Side-chain replacements in a minibinder against a bacterial DUF1330 protein

A phenylalanine in a loop, flanked in sequence by an arginine and an aspartate, marked the binding site on this target, a DUF1330 domain-containing protein from bacteria. Facing it was a minibinder of 91 residues. All structures and binding outcomes described here were computed predictions, not experimental measurements.

Target sequence: MSAYAVALIRETRFDPEIKQYLEGIDATLAPFSGKYLVHGGPYVPLEGAWAGDMVVIEFPSMEHAQGWYDSAAYKAIRPFRTRNTEGDVLLVQGVPEGHKGADILG

Starting binder sequence: PFTEEHREALNFLKKLATKLQDKFDPIRIGKSQLRWFAMDIMLDLILDEEKGKKKLEELKKNPEAFKLFKELIKEAKEKGFDVSFVEKFVQ

Structure prediction before any mutation:
């Protein structure tokens, strides 16, 4: 059951480290079968305000997602992002096939 | 070399482009969103001028993109940032 790395970045300072991060991240994802689903829009604002960068990366499981985040390869480049951005990054468990909106209620 | 003055200018430019993302993000240059492509051009002009100039020529093929690019530079200059690294290529 898929899991996702989701980044909601409100501000990026475009230091050379950000370029290094972007150029290096794919190699860190490959061993864990990470796949970009969303990378920076474009966005269609509907309600509220959004100005920033959204990233969604799909993994085959939470174990793969966690393994990626904790990997030596990702740890080596992670500071290039965290030093230069303001935002939230989380791993989130996907739902099983057939999930319906009311299922969250019980 | 990448100086503190370059960092300050790029930080302002990126912040401004993000505030204007409704205008920037629908425009693509190849596979890239304009907001990020514009910033990559500016960084390359500092670090690898010939690579930056090549990307800038590609951006210029899109008149709306080039107009927005110039507006970023103009705003940063009006706020007192040193934009000489890019201004000389966009007159």

In the starting model, W36, M39 and L43 of the binder's second helix gathered around that phenylalanine, target F14. On the same helix, R35 formed a salt bridge with target D53, while D40 and D44 paired with target K19. The binder's first helix ran past target E11 to D15 and on toward target A51 and P42. Each round made one or two replacements in the template, meaning the best design up to that point, and was judged against it.

Round 1. The replacements T18S, in the first helix, and Q33I, in the loop after it, gave a design that was far inferior by the score. Binder T18 had rested against target A51, and binder Q33 had hydrogen bonded to the backbone of target G40 and G41. The variant could not be placed reliably on the target, so its contacts were unknown. Serine lacks threonine's methyl group and an isoleucine side chain cannot hydrogen bond, so either change may have contributed.

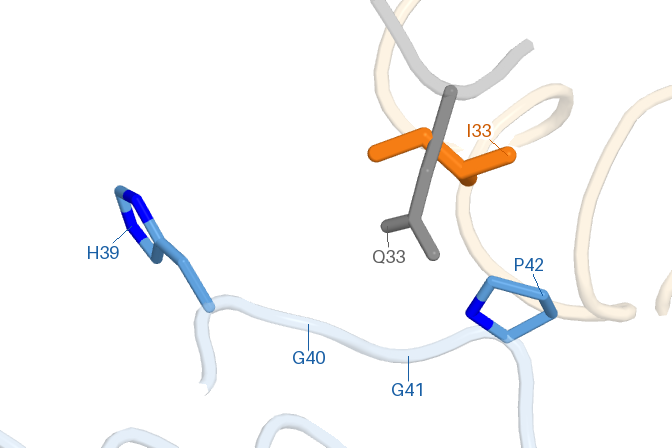
Q33I near target H39, G40, G41 and P42, with the variant overlaid on the template's pose, the old side chain in gray, the new one in orange and target residues in blue. The close-ups each come from a single predicted structure, whose polar contacts are dashed; the description keeps to bonds found in a majority of the models.

Round 2. R7D in the first helix and D40L in the second were together computed to be strongly unfavorable. Both original residues had made salt bridges, binder R7 with target D15 and binder D40 with target K19. No dependable binding arrangement emerged. Putting an acid near an acid and depriving a lysine of a partner were both plausible costs, but their shares could not be separated.

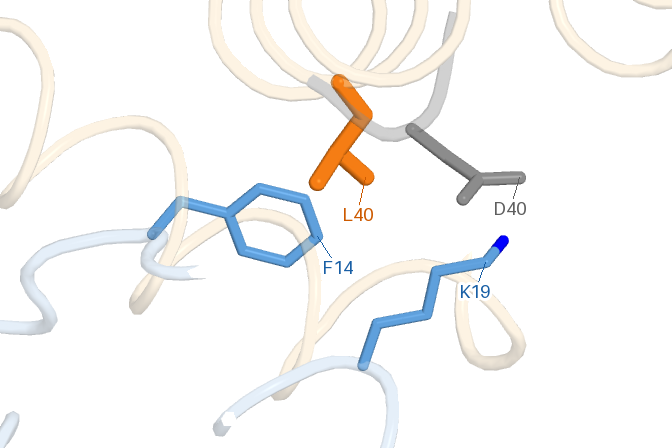
D40L beside target F14 and K19, with the variant overlaid on the template's pose.

Round 3. K14M, in the first helix, was superior by the score and entered the template. The lysine had touched target T12 and formed a salt bridge with target D53. Methionine kept the T12 contact and reached target F14, suggesting that a flexible nonpolar chain suited this spot better than a charge. The gain came despite the loss of the salt bridge, of a hydrogen bond from binder Q21 to the target W50 backbone, and of contact between binder L47 and target P16.

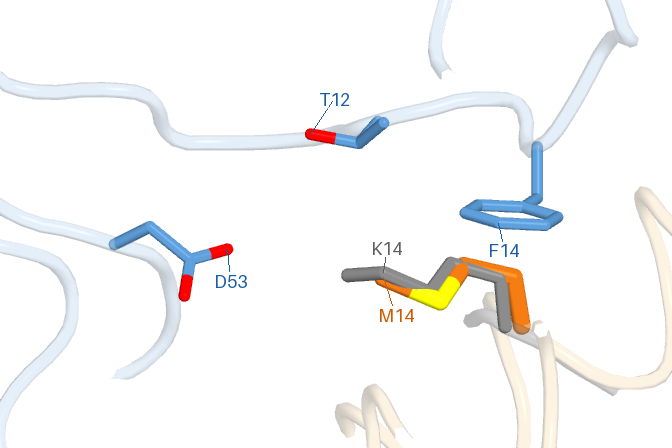
K14M with target T12, F14 and D53.

Round 4. L20N and P26F, both in the first helix, were computed to be favorable, and both were carried forward. Binder position 20 had no lasting contact with the target before or after. At position 26 the proline had likewise made none, but phenylalanine lay against target P42 and V44. Covering this nonpolar patch was the likelier source of the gain, although neither replacement was tested alone.

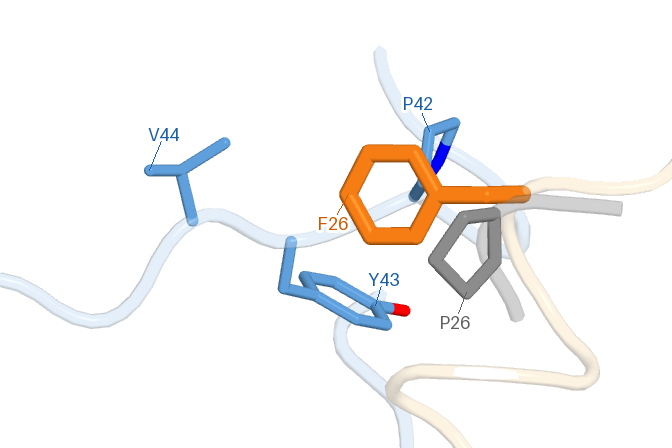
P26F with target P42, Y43 and V44.

Round 5. With R35H in the second helix, the design was far inferior by the score. Arginine had paired with target D53, whereas histidine, shorter and usually neutral, found no consistent partner. Binder W36 also lost its hydrogen bond to that aspartate. A new contact between binder K15 and target E11 apparently did little to offset these losses.

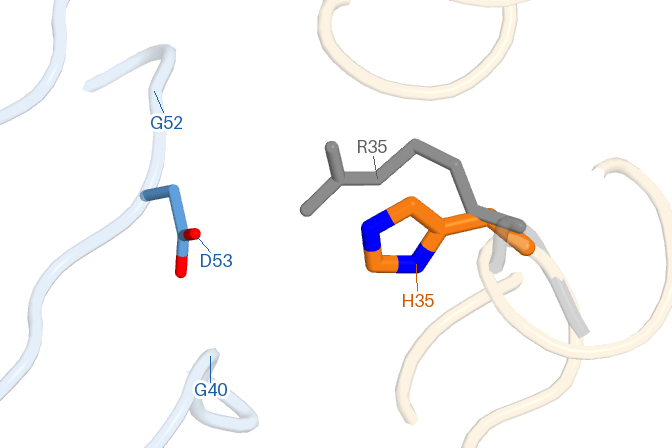
R35H with target G40, G52 and D53.

Round 6. Combining R35Y and L43Q in the second helix was computed to be highly unfavorable. In the template, binder R35 had held target D53, and binder L43 had nestled against target F14, P16 and K19. The variant's placement was too uncertain to read contacts from. It had given up a positive charge and put a polar amide in place of a nonpolar side chain, and either could have hurt.

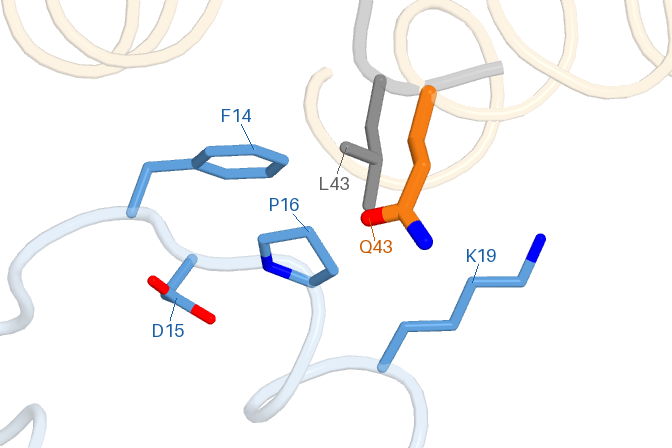
L43Q with target F14, D15, P16 and K19.

Round 7. R35M on its own proved far inferior by the score. Methionine traded the salt bridge with target D53 for contact with target F14, and the binder shifted. Binder L10 and N11 now met F14 as well, while binder M14 left target T12, and binder T18 and Q21 left target A51. A long but uncharged chain was not enough, which suggested that the charge pair helped hold the binder in register.

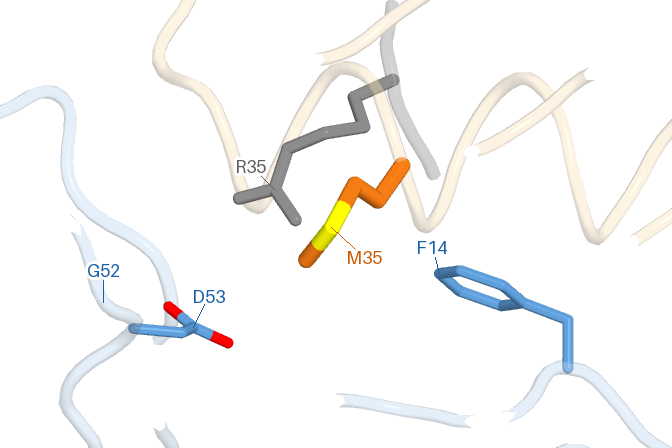
R35M with target F14, G52 and D53.

Round 8. L43M and D44L, neighbors in the second helix, were computed to be roughly neutral, and the template stayed as it was. Methionine kept leucine's contacts with target F14, P16 and K19 and added target D15. Leucine at binder position 44 only grazed K19, where aspartate had made a salt bridge, but binder K55 also no longer sat close to that like-charged lysine. Gains and losses may have cancelled, or each may have been small.

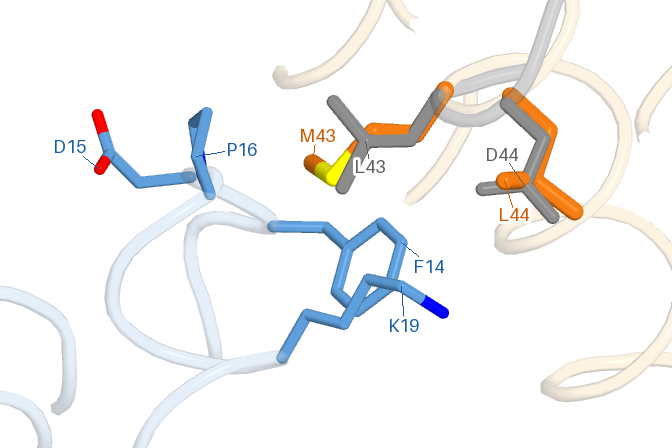
L43M and D44L with target F14, D15, P16 and K19.

Round 9. By the score, W36I in the second helix was far inferior. The template's tryptophan had spanned target T12, F14, I18, L22 and D53, and had hydrogen bonded to D53. Isoleucine made only a glancing contact with F14. It was probably too short to fill the space, and it had no counterpart to the ring NH that lets tryptophan donate a hydrogen bond.

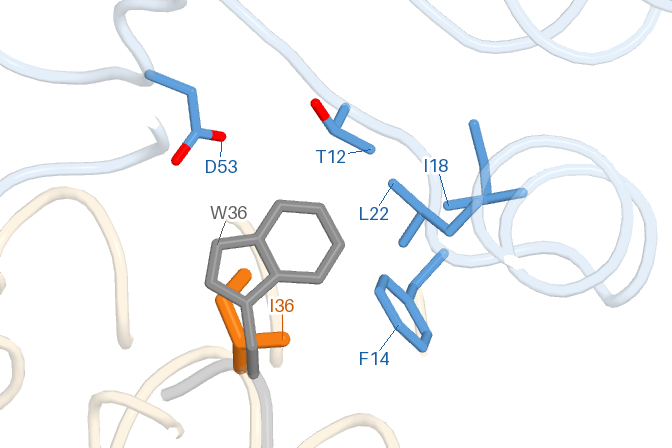
W36I with target T12, F14, I18, L22 and D53.

Round 10. The replacement L43R was computed to be strongly unfavorable. Arginine still touched target F14, but it gave up leucine's contact with target P16 and brought a positive charge close to target K19. Binder D44 lost its salt bridge to that lysine and binder M14 parted from F14, although binder N11 gained a hydrogen bond to the F14 backbone. Repulsion and poorer nonpolar fit were the likely causes.

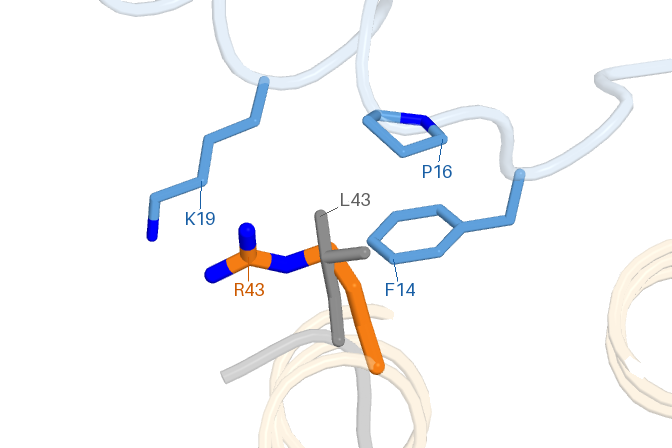
L43R with target F14, P16 and K19.

Round 11. L43V was inferior by the score, though less severely than the arginine variant. Valine preserved the contacts with target F14 and P16 but no longer reached target K19. Being one carbon smaller than leucine, it seemed to offer suitable chemistry with too little reach.

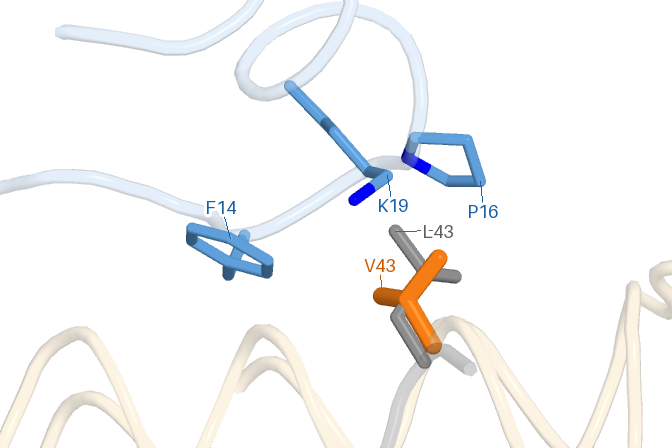
L43V with target F14, P16 and K19.

Round 12. For W36K, the computed effect was highly unfavorable. The prediction settled on no trustworthy complex, so there were no new contacts to compare with those of the tryptophan. In principle lysine could have paired with target D53, but its slender, charged chain was presumably a poor match for nonpolar target F14, I18 and L22.

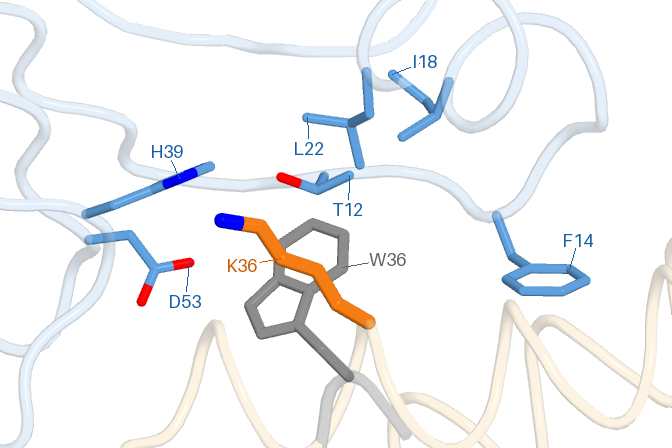
W36K with target T12, F14, I18, L22, H39 and D53.

Round 13. W36M left the design far inferior by the score. Methionine reached target F14, I18 and L22 but lost tryptophan's contacts with target T12 and D53, including the hydrogen bond. The binder moved, bringing its L10 and N11 onto F14 and drawing its N11, M14 and T18 away from target R13, T12 and A51, respectively. Together with the isoleucine and lysine results, this implied that the position needed tryptophan's breadth, its hydrogen bond, or both.

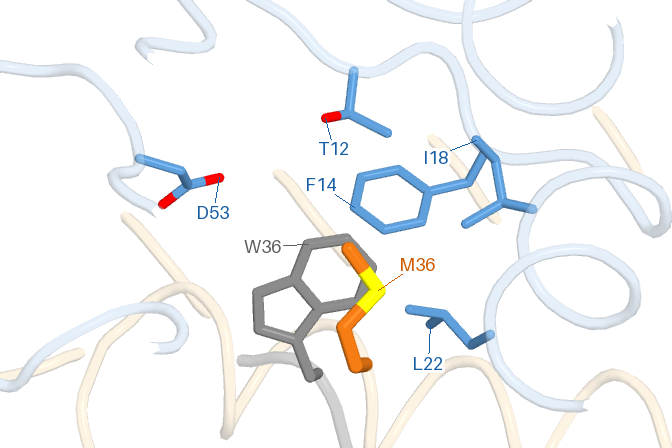
W36M with target T12, F14, I18, L22 and D53.

Round 14. Q33S, in the loop between the first two helices, was computed to be favorable and joined the template. Glutamine had hydrogen bonded to the backbone of target G40 and G41, whereas serine only brushed G40. However, binder R28 now made its own hydrogen bond to the G40 backbone. The smaller side chain may have made room for the arginine, in which case the benefit came through a neighbor.

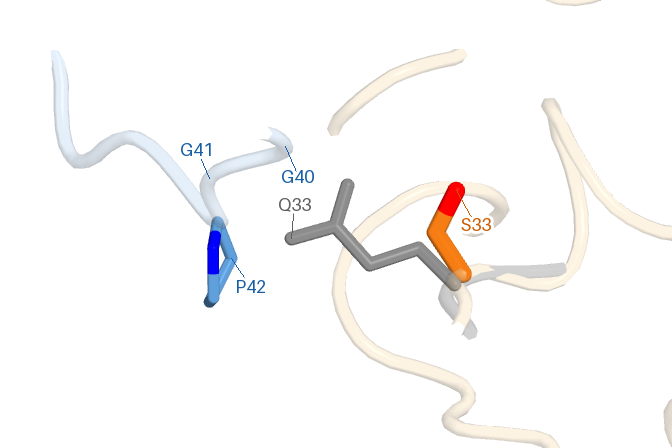
Q33S with target G40, G41 and P42.

Round 15. Introducing M39R in the second helix made the design far inferior by the score. Like methionine, arginine lay against target F14, and it added a hydrogen bond to the backbone of target R13. Binder F2, R7 and L10 also gained contacts with F14, but binder N11, M14 and T18 lost theirs with target R13, T12 and A51. A bulky charged group beside the ring seemed to have disturbed the seating of the first helix, at a cost the new contacts did not repay.

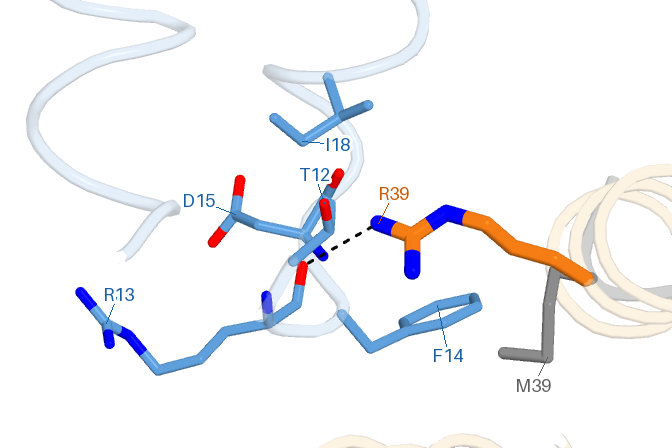
M39R with target T12, R13, F14, D15 and I18.

Round 16. R35N was computed to be strongly unfavorable. In this template the arginine had hydrogen bonded to the backbone of target G52 as well as pairing with target D53. Asparagine made no persistent contact, and binder W36 lost touch with target I18. As with histidine and methionine, the simplest reading was that the replacement could not deliver a positive charge to the aspartate.

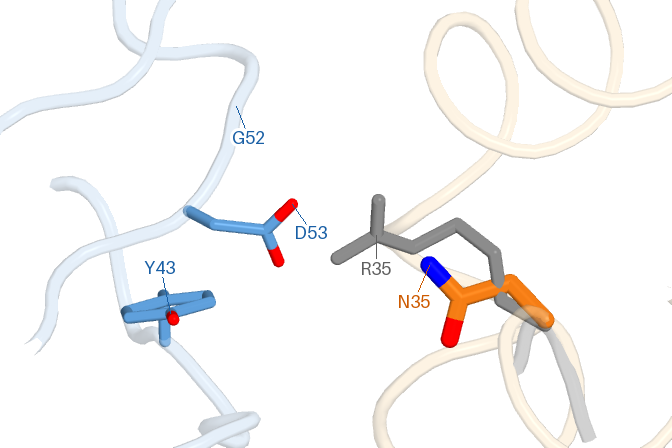
R35N with target Y43, G52 and D53.

The best design overall was the template established in round 14, carrying K14M, L20N, P26F and Q33S. It was far superior to the starting design by the score, and its interface was predicted with confidence.

Final binder sequence: PFTEEHREALNFLMKLATKNQDKFDFIRIGKSSLRWFAMDIMLDLILDEEKGKKKLEELKKNPEAFKLFKELIKEAKEKGFDVSFVEKFVQ

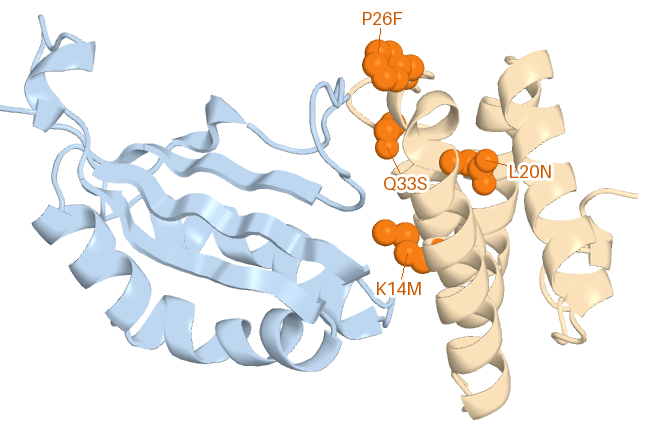
The whole final complex, with the target in pale blue, the binder in pale orange and the side chains that differ from the start as orange spheres.

The predictions favored a binder anchored by its second helix. Position 35 called for arginine, which reached target D53, and position 36 for tryptophan, which bonded to the same aspartate while covering target F14, I18 and L22. Every alternative tried at either position was computed to be strongly unfavorable. Beside target F14, methionine was preferred to arginine at binder position 39. Position 43 suited a nonpolar chain long enough to reach target K19, namely leucine or perhaps methionine, which was tolerated alongside D44L.

Around this core, the predictions favored methionine at binder position 14, against target T12, and a small serine at position 33, with binder R28 bonding to the target G40 backbone. They also favored phenylalanine at position 26, which in the final model covered target P42, Y43 and V44, though it was tested only with L20N. The salt bridges to target D15 and K19 remained in the best design, but their individual worth was not established. The changes to avoid, by these predictions, were replacing binder R35 or W36, putting positive charge at positions 39 or 43, and shortening the side chain at 43.